Designing a minibinder against an HTH hxlR-type protein

A tyrosine stands out on one strand of the target, an HTH hxlR-type domain-containing protein from the Terrabacteria group. Glutamates lie in the neighbouring helix and loops. Every structure and binding outcome described here is computed, not measured.

Target: MSDPICPGSIERLLEILEGKWTLLLLRHLFNGVKRFGELRRALHPISPKTLTDRLRLLEEREIVTRTVYSEVPLHVEYQLTERGRRLEPIFIAMGVWVQSDASDPKNEPVSKSLSS

Starting binder, 94 residues: GDEEIAREFRELLEEMKRKAKKSKHPERISLEAEIIRDKNGRIKKLIFRVKVGAWRTIFILRARPGSDLRKNFEQMKRLIRETVSEQIRELDAR

Folding the sequences together gives this model.
Amino acid sequence: MSDPICPGSIERLLEILEGKWTLLLLRHLFNGVKRFGELRRALHPISPKTLTDRLRLLEEREIVTRTVYSEVPLHVEYQLTERGRRLEPIFIAMGVWVQSDASDPKNEPVSKSLSS
Amino acid sequence: GDEEIAREFRELLEEMKRKAKKSKHPERISLEAEIIRDKNGRIKKLIFRVKVGAWRTIFILRARPGSDLRKNFEQMKRLIRETVSEQIRELDAR
């Protein structure tokens, strides 16, 4: 059984998660199926080119599936694959850490809360 | 009707497979087609899955009440033909 933080494991994960916007993009995709416009608005001010490039990388790495619905009007949806969903525990752990840090009494601006 | 569309959809798959066999890298191309029918045997969905090298996408046509199935199917065929041909050209240009 390998060490969960072994040499090279982070580097391999970065091959998928590399890029300025990738973590934020994946965060929104954990919430369900998204259209391009929804992702662009959620990640403002991401450029359309950057969003397209990041989605293409995730598609090529089999993290995201792109579906074209042939209807009028034509629309395109993105959703996580099963492989992509296996990244979710990592994101949950990051959220737990952030909430713990924000709730730490040591981070209050006043060492004694006289207004409480 | 639905049976003519189903026949044309299967013919489209074979047409695209013939293009894939002519590619410099046919082993890097995967094409799959699926027809999903409702309990009355009518077309519910057409699904076409494409992988060319690292590029992949799924084309879906949903037969919905009030929609023009034939019109949407003609659009689907055009999109698949244009996309597969373009992606094979890009694969072969490398």

That tyrosine is the target's Y69. The binder's third strand pairs with target residues R66 to S70, and its second helix meets the loop that follows. Each mutant carries one binder substitution and is compared with the parent, the best design so far.

Q: What does Q75M do in the binder's second helix?

A: Predicted affinity holds steady, so the parent stays. Glutamine hydrogen-bonds to the backbone of target E71, whereas methionine rests against target S70 and E71. The packing may compensate for the lost bond.

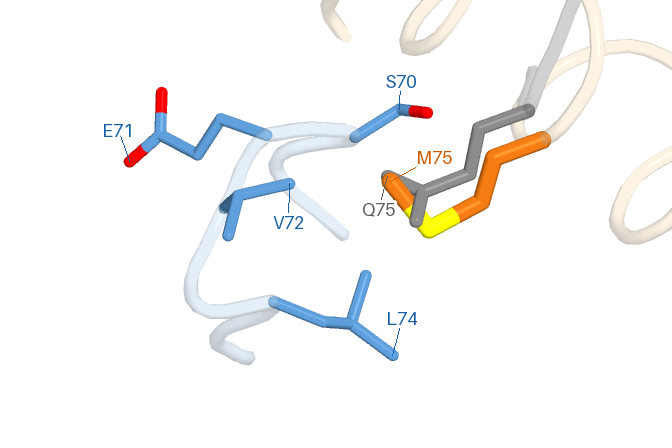
Q75M near target S70 and E71, with the old side chain gray, the new one orange and target residues blue. In every panel, a dashed line is a polar contact in that particular model; some don't hold up in repeat predictions, and the text doesn't count them.

Q: How does I60F fare in the third strand?

A: It comes out behind in the prediction. Both residues touch target T67 and Y69 and form backbone hydrogen bonds with V68 and S70. These contacts leave the drop unexplained, though the ring may fit less well.

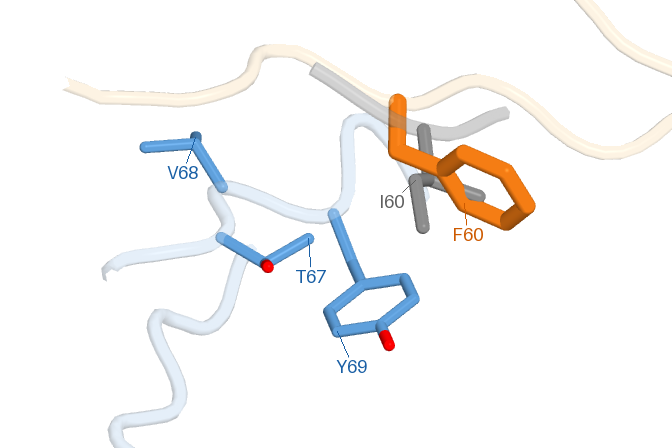
I60F beside target T67, V68 and Y69.

Q: Further along that strand, what about R62L?

A: It is predicted to be tolerated, with no gain, and is set aside. Leucine keeps arginine's contact with target Y69 but gives up the salt bridge to target E71, which seems dispensable in this parent.

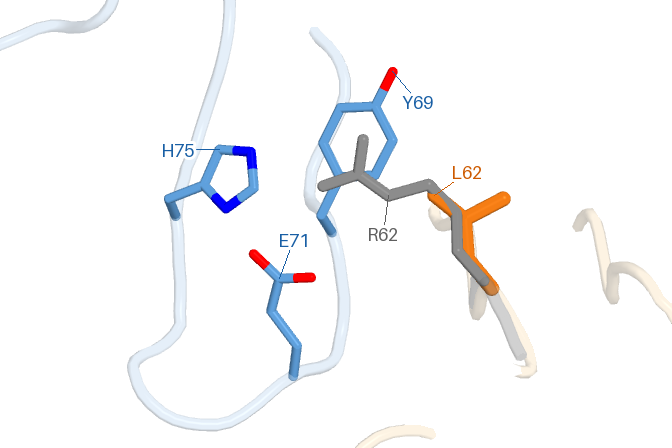
R62L near target Y69 and E71.

Q: What follows from A54G, in the loop before the strand?

A: Predicted affinity rises, and this mutant becomes the parent. Alanine leans on target E60, while glycine only grazes E59, E60 and E62. The gains appear elsewhere: binder W55 packs against target E59, binder R56 pairs backbones with target R66, and binder R94 forms a salt bridge with target E60. Glycine's flexibility may let the strand settle into fuller pairing.

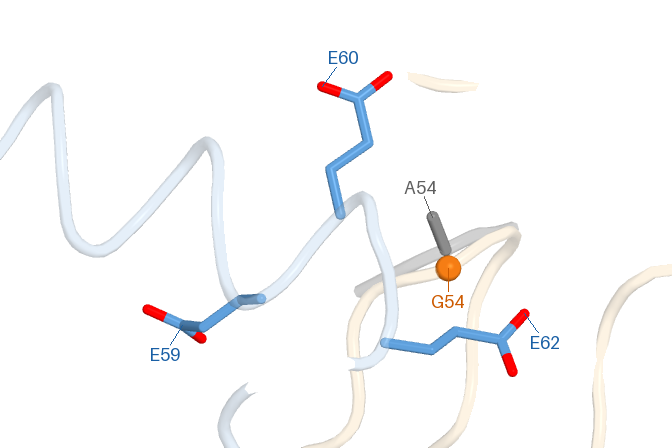
A54G near target E59, E60 and E62, with the old binder laid onto the new pose.

Q: How does I58M, in mid-strand, compare?

A: It scores below the parent. Methionine retains the backbone bonds to target R66 and V68 and the contact with T67, but loses T65. Binder T57 gains a hydrogen bond to target R66's backbone, while binder M76 loses one to target S70. Branched isoleucine probably suits both the strand and the threonine pair better.

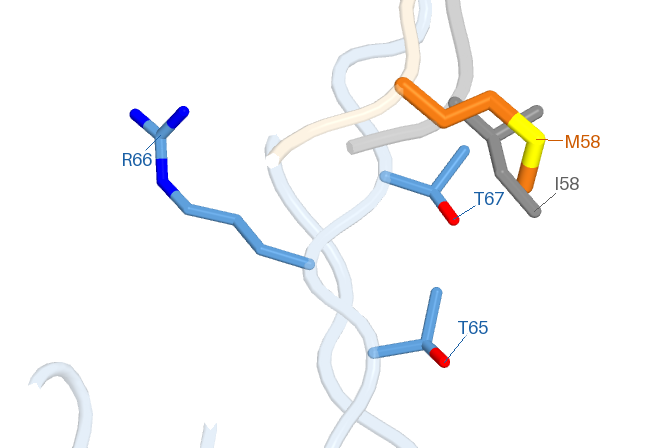
I58M beside target T65 and T67.

Q: And next door, T57Y?

A: The mutant is predicted to bind far more weakly. Threonine's hydrogen bond to target R66 gives way to packing, and binder R56 loses its backbone pairing with R66. Although binder W55 now touches target R56, the large ring appears to disturb this end of the strand pair.

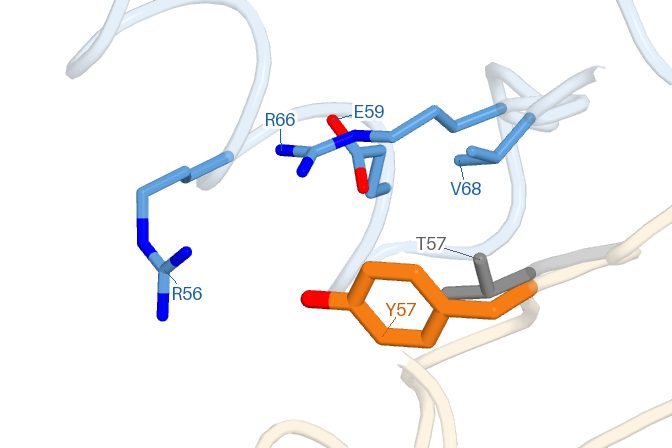
T57Y near target R56 and R66.

Q: What happens with N72T in the second helix?

A: Predicted affinity falls. The backbone hydrogen bond to target S70 survives, but packing moves from S70 to E71. Binder W55 gains a hydrogen bond to target E59, and binder R56 loses its pairing with target R66. Asparagine may seat the helix better against S70.

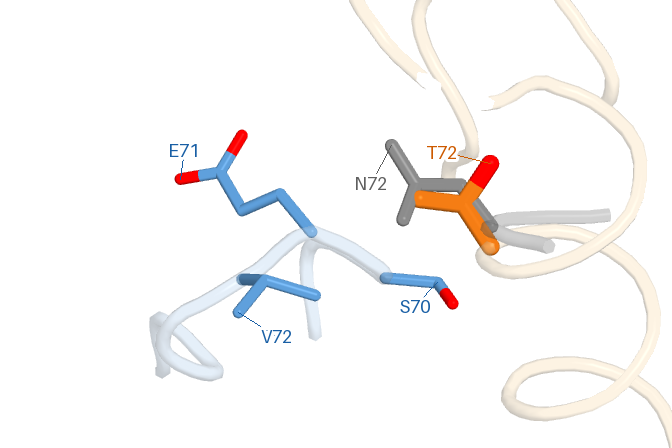
N72T beside target S70 and E71.

Q: What is the effect of L61R in the third strand?

A: It is predicted to be severely damaging. Both side chains merely brush target S70, so the contacts offer no explanation. Leucine may support the binder's own fold, where a charge could be costly.

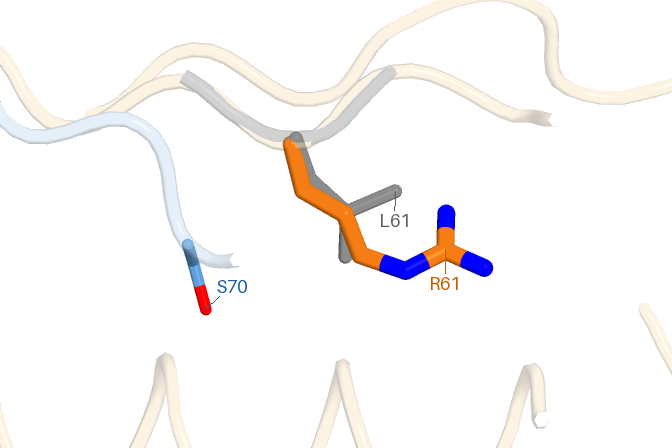
L61R near target S70.

Q: How does R62L fare with G54 in place?

A: This time it comes out behind in the prediction. Leucine again keeps target Y69 and forfeits the E71 salt bridge, but now binder R56 also loses its pairing with target R66. Arginine's value seems to depend on the parent, perhaps because it steadies the longer pairing.

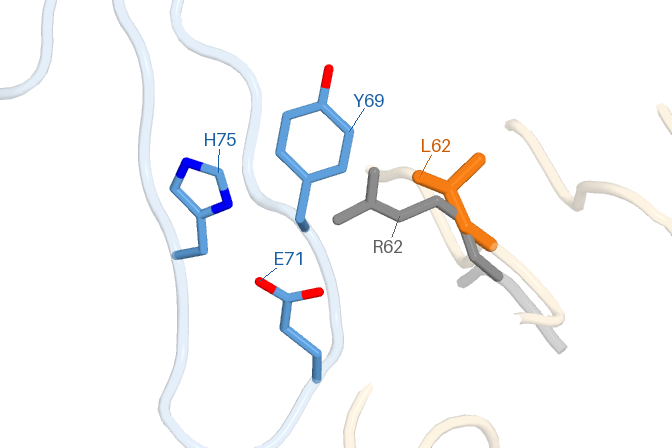
R62L beside target Y69 and E71.

Q: And I60F in this same parent?

A: It scores far below the parent. Phenylalanine keeps the backbone bonds and target Y69 but loses T67. Binder R56's pairing with target R66 disappears, as does binder R94's salt bridge to target E60. Both tests suggest that the ring is too bulky here.

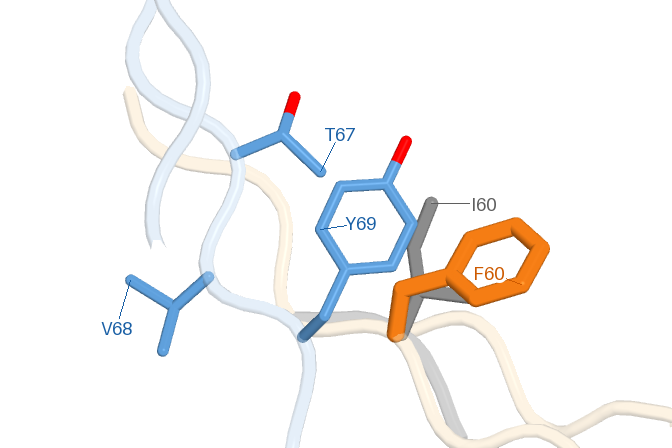
I60F near target T67 and Y69.

Q: What does G53H do in the loop before the strand?

A: The prediction is essentially unchanged, and the parent stays. Glycine hardly reaches target E62, while histidine touches and hydrogen-bonds to target E60. An added contact from a loop need not bring a net gain.

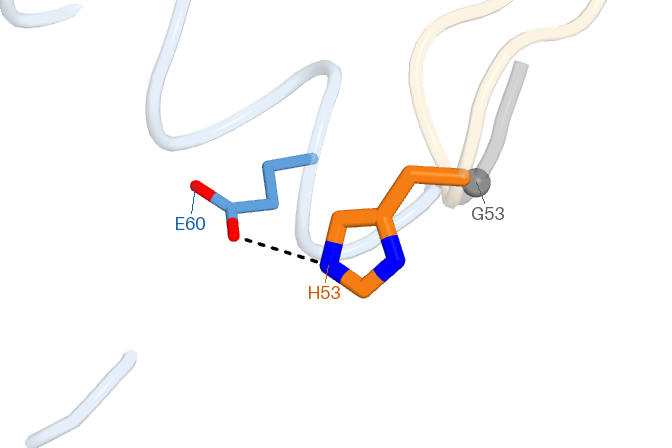
G53H beside target E60.

Q: At the binder's C-terminus, what about R94L?

A: It scores level with the parent and is not kept. Arginine's salt bridge to target E60 goes, and leucine finds no lasting partner. A bridge from a chain end, probably exposed and mobile, seems to be worth little.

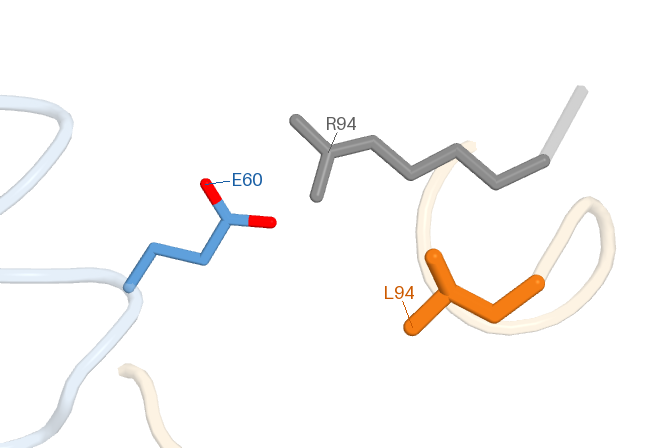
R94L near target E60.

Q: How does the helix substitution N72M compare?

A: This mutant is predicted to bind more weakly. As with threonine, the backbone bond to target S70 remains, the packing on S70 is lost, and binder W55 gains a hydrogen bond to target E59. That shared loss suggests asparagine's fit against S70 matters.

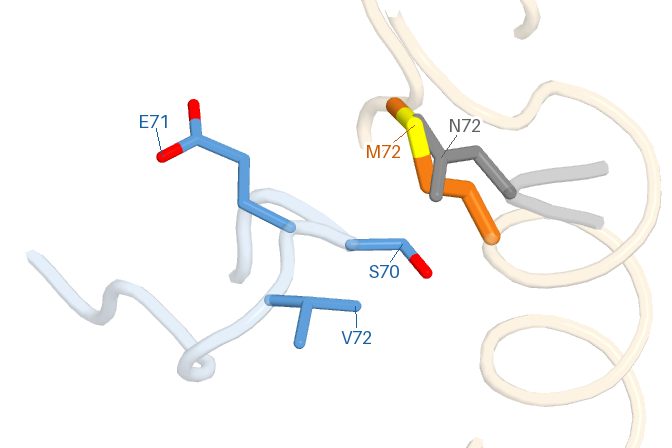
N72M beside target S70 and E71.

Q: What does W55R do at the start of the third strand?

A: It comes out ahead in the prediction and becomes the parent. Arginine preserves tryptophan's packing on target E59 and E60, reaches target R56, and adds a salt bridge to E59. That attraction apparently outweighs the nearby positive charges of target R56 and R66.

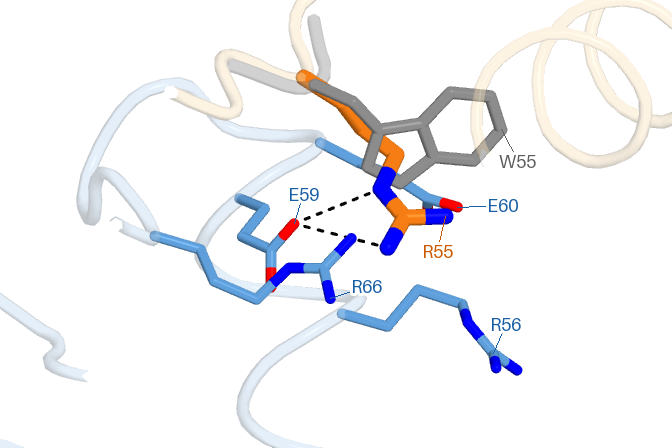
W55R among target R56, E59, E60 and R66.

Q: What comes of K71R in the second helix?

A: Predicted affinity scarcely moves, so lysine stays. Both side chains are positive and only skim target V72, leaving the interface much as it was.

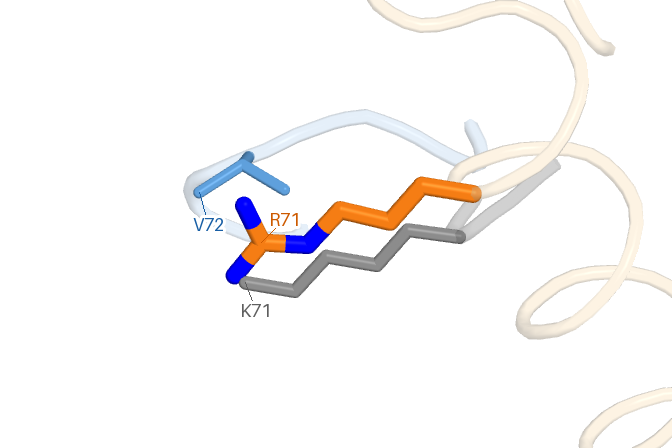
K71R near target V72.

Q: One turn along, what about Q75K?

A: It is predicted to be damaging. In this parent, glutamine hydrogen-bonds to target S70 and to E71's backbone, and lysine keeps only the latter bond. Binder N72 and M76 also lose their backbone bonds to S70, and N72 its packing there. Since methionine was tolerated earlier, staying in touch with S70 may matter more than a particular hydrogen bond.

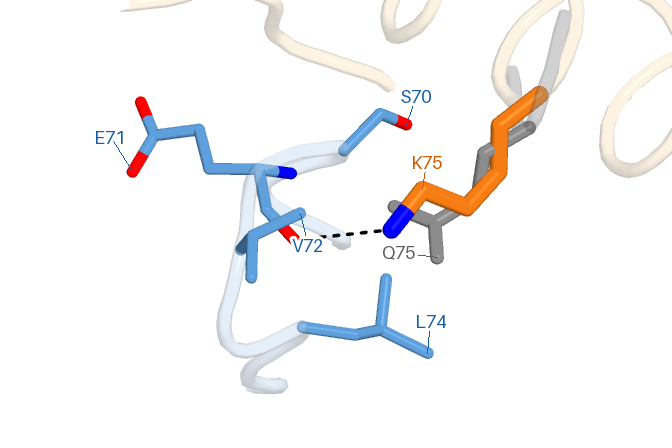
Q75K beside target S70 and E71.

Q: How does R64K fare in the loop after the strand?

A: It is predicted to be neutral and is not carried forward. Arginine makes only glancing contact with target E71, whereas lysine forms a salt bridge. The cost of displacing water may cancel the attraction.

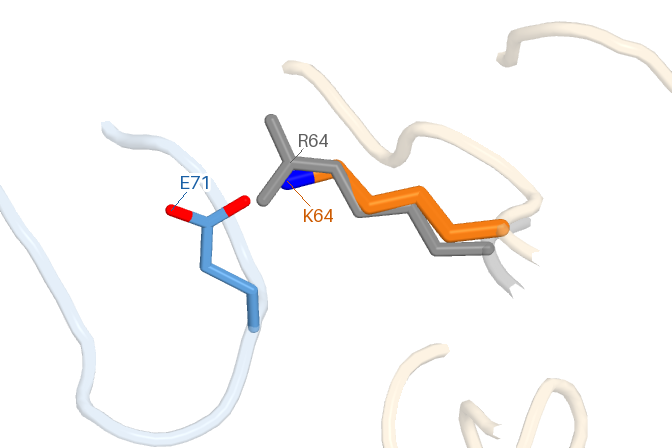
R64K near target E71.

The best design combines A54G and W55R. It scores far above the starting binder, and its predicted interface is confident.

Final binder: GDEEIAREFRELLEEMKRKAKKSKHPERISLEAEIIRDKNGRIKKLIFRVKVGGRRTIFILRARPGSDLRKNFEQMKRLIRETVSEQIRELDAR

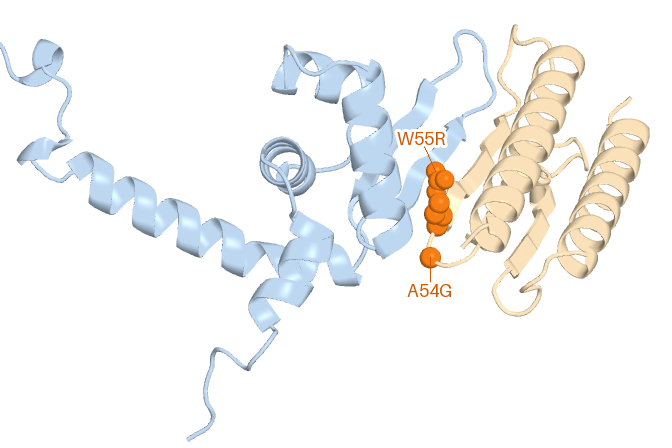
The final complex, with the target pale blue, the binder pale orange and side chains that differ from the start as orange spheres.

The predictions favor a binder strand whose positions 56, 58 and 60 pair backbones with target R66, V68 and S70. Isoleucines at binder 58 and 60 cover target T65, T67 and Y69, while binder F59 rests on target V68. At one end, the models prefer glycine at binder 54 and arginine at 55, facing target E59 and E60. At the other, binder R62 lies against target Y69 and bridges to E71. In the helix, binder N72, Q75 and M76 gather around target S70, with small, polar asparagine preferred at 72 and an uncharged side chain at 75.

The predictions argue against aromatic rings at binder 57 and 60, methionine at 58 and arginine in place of L61, as well as substitutions that loosen the helix from target S70. Extra polar contacts from binder loop positions 53, 64 and 94 are expected to add little.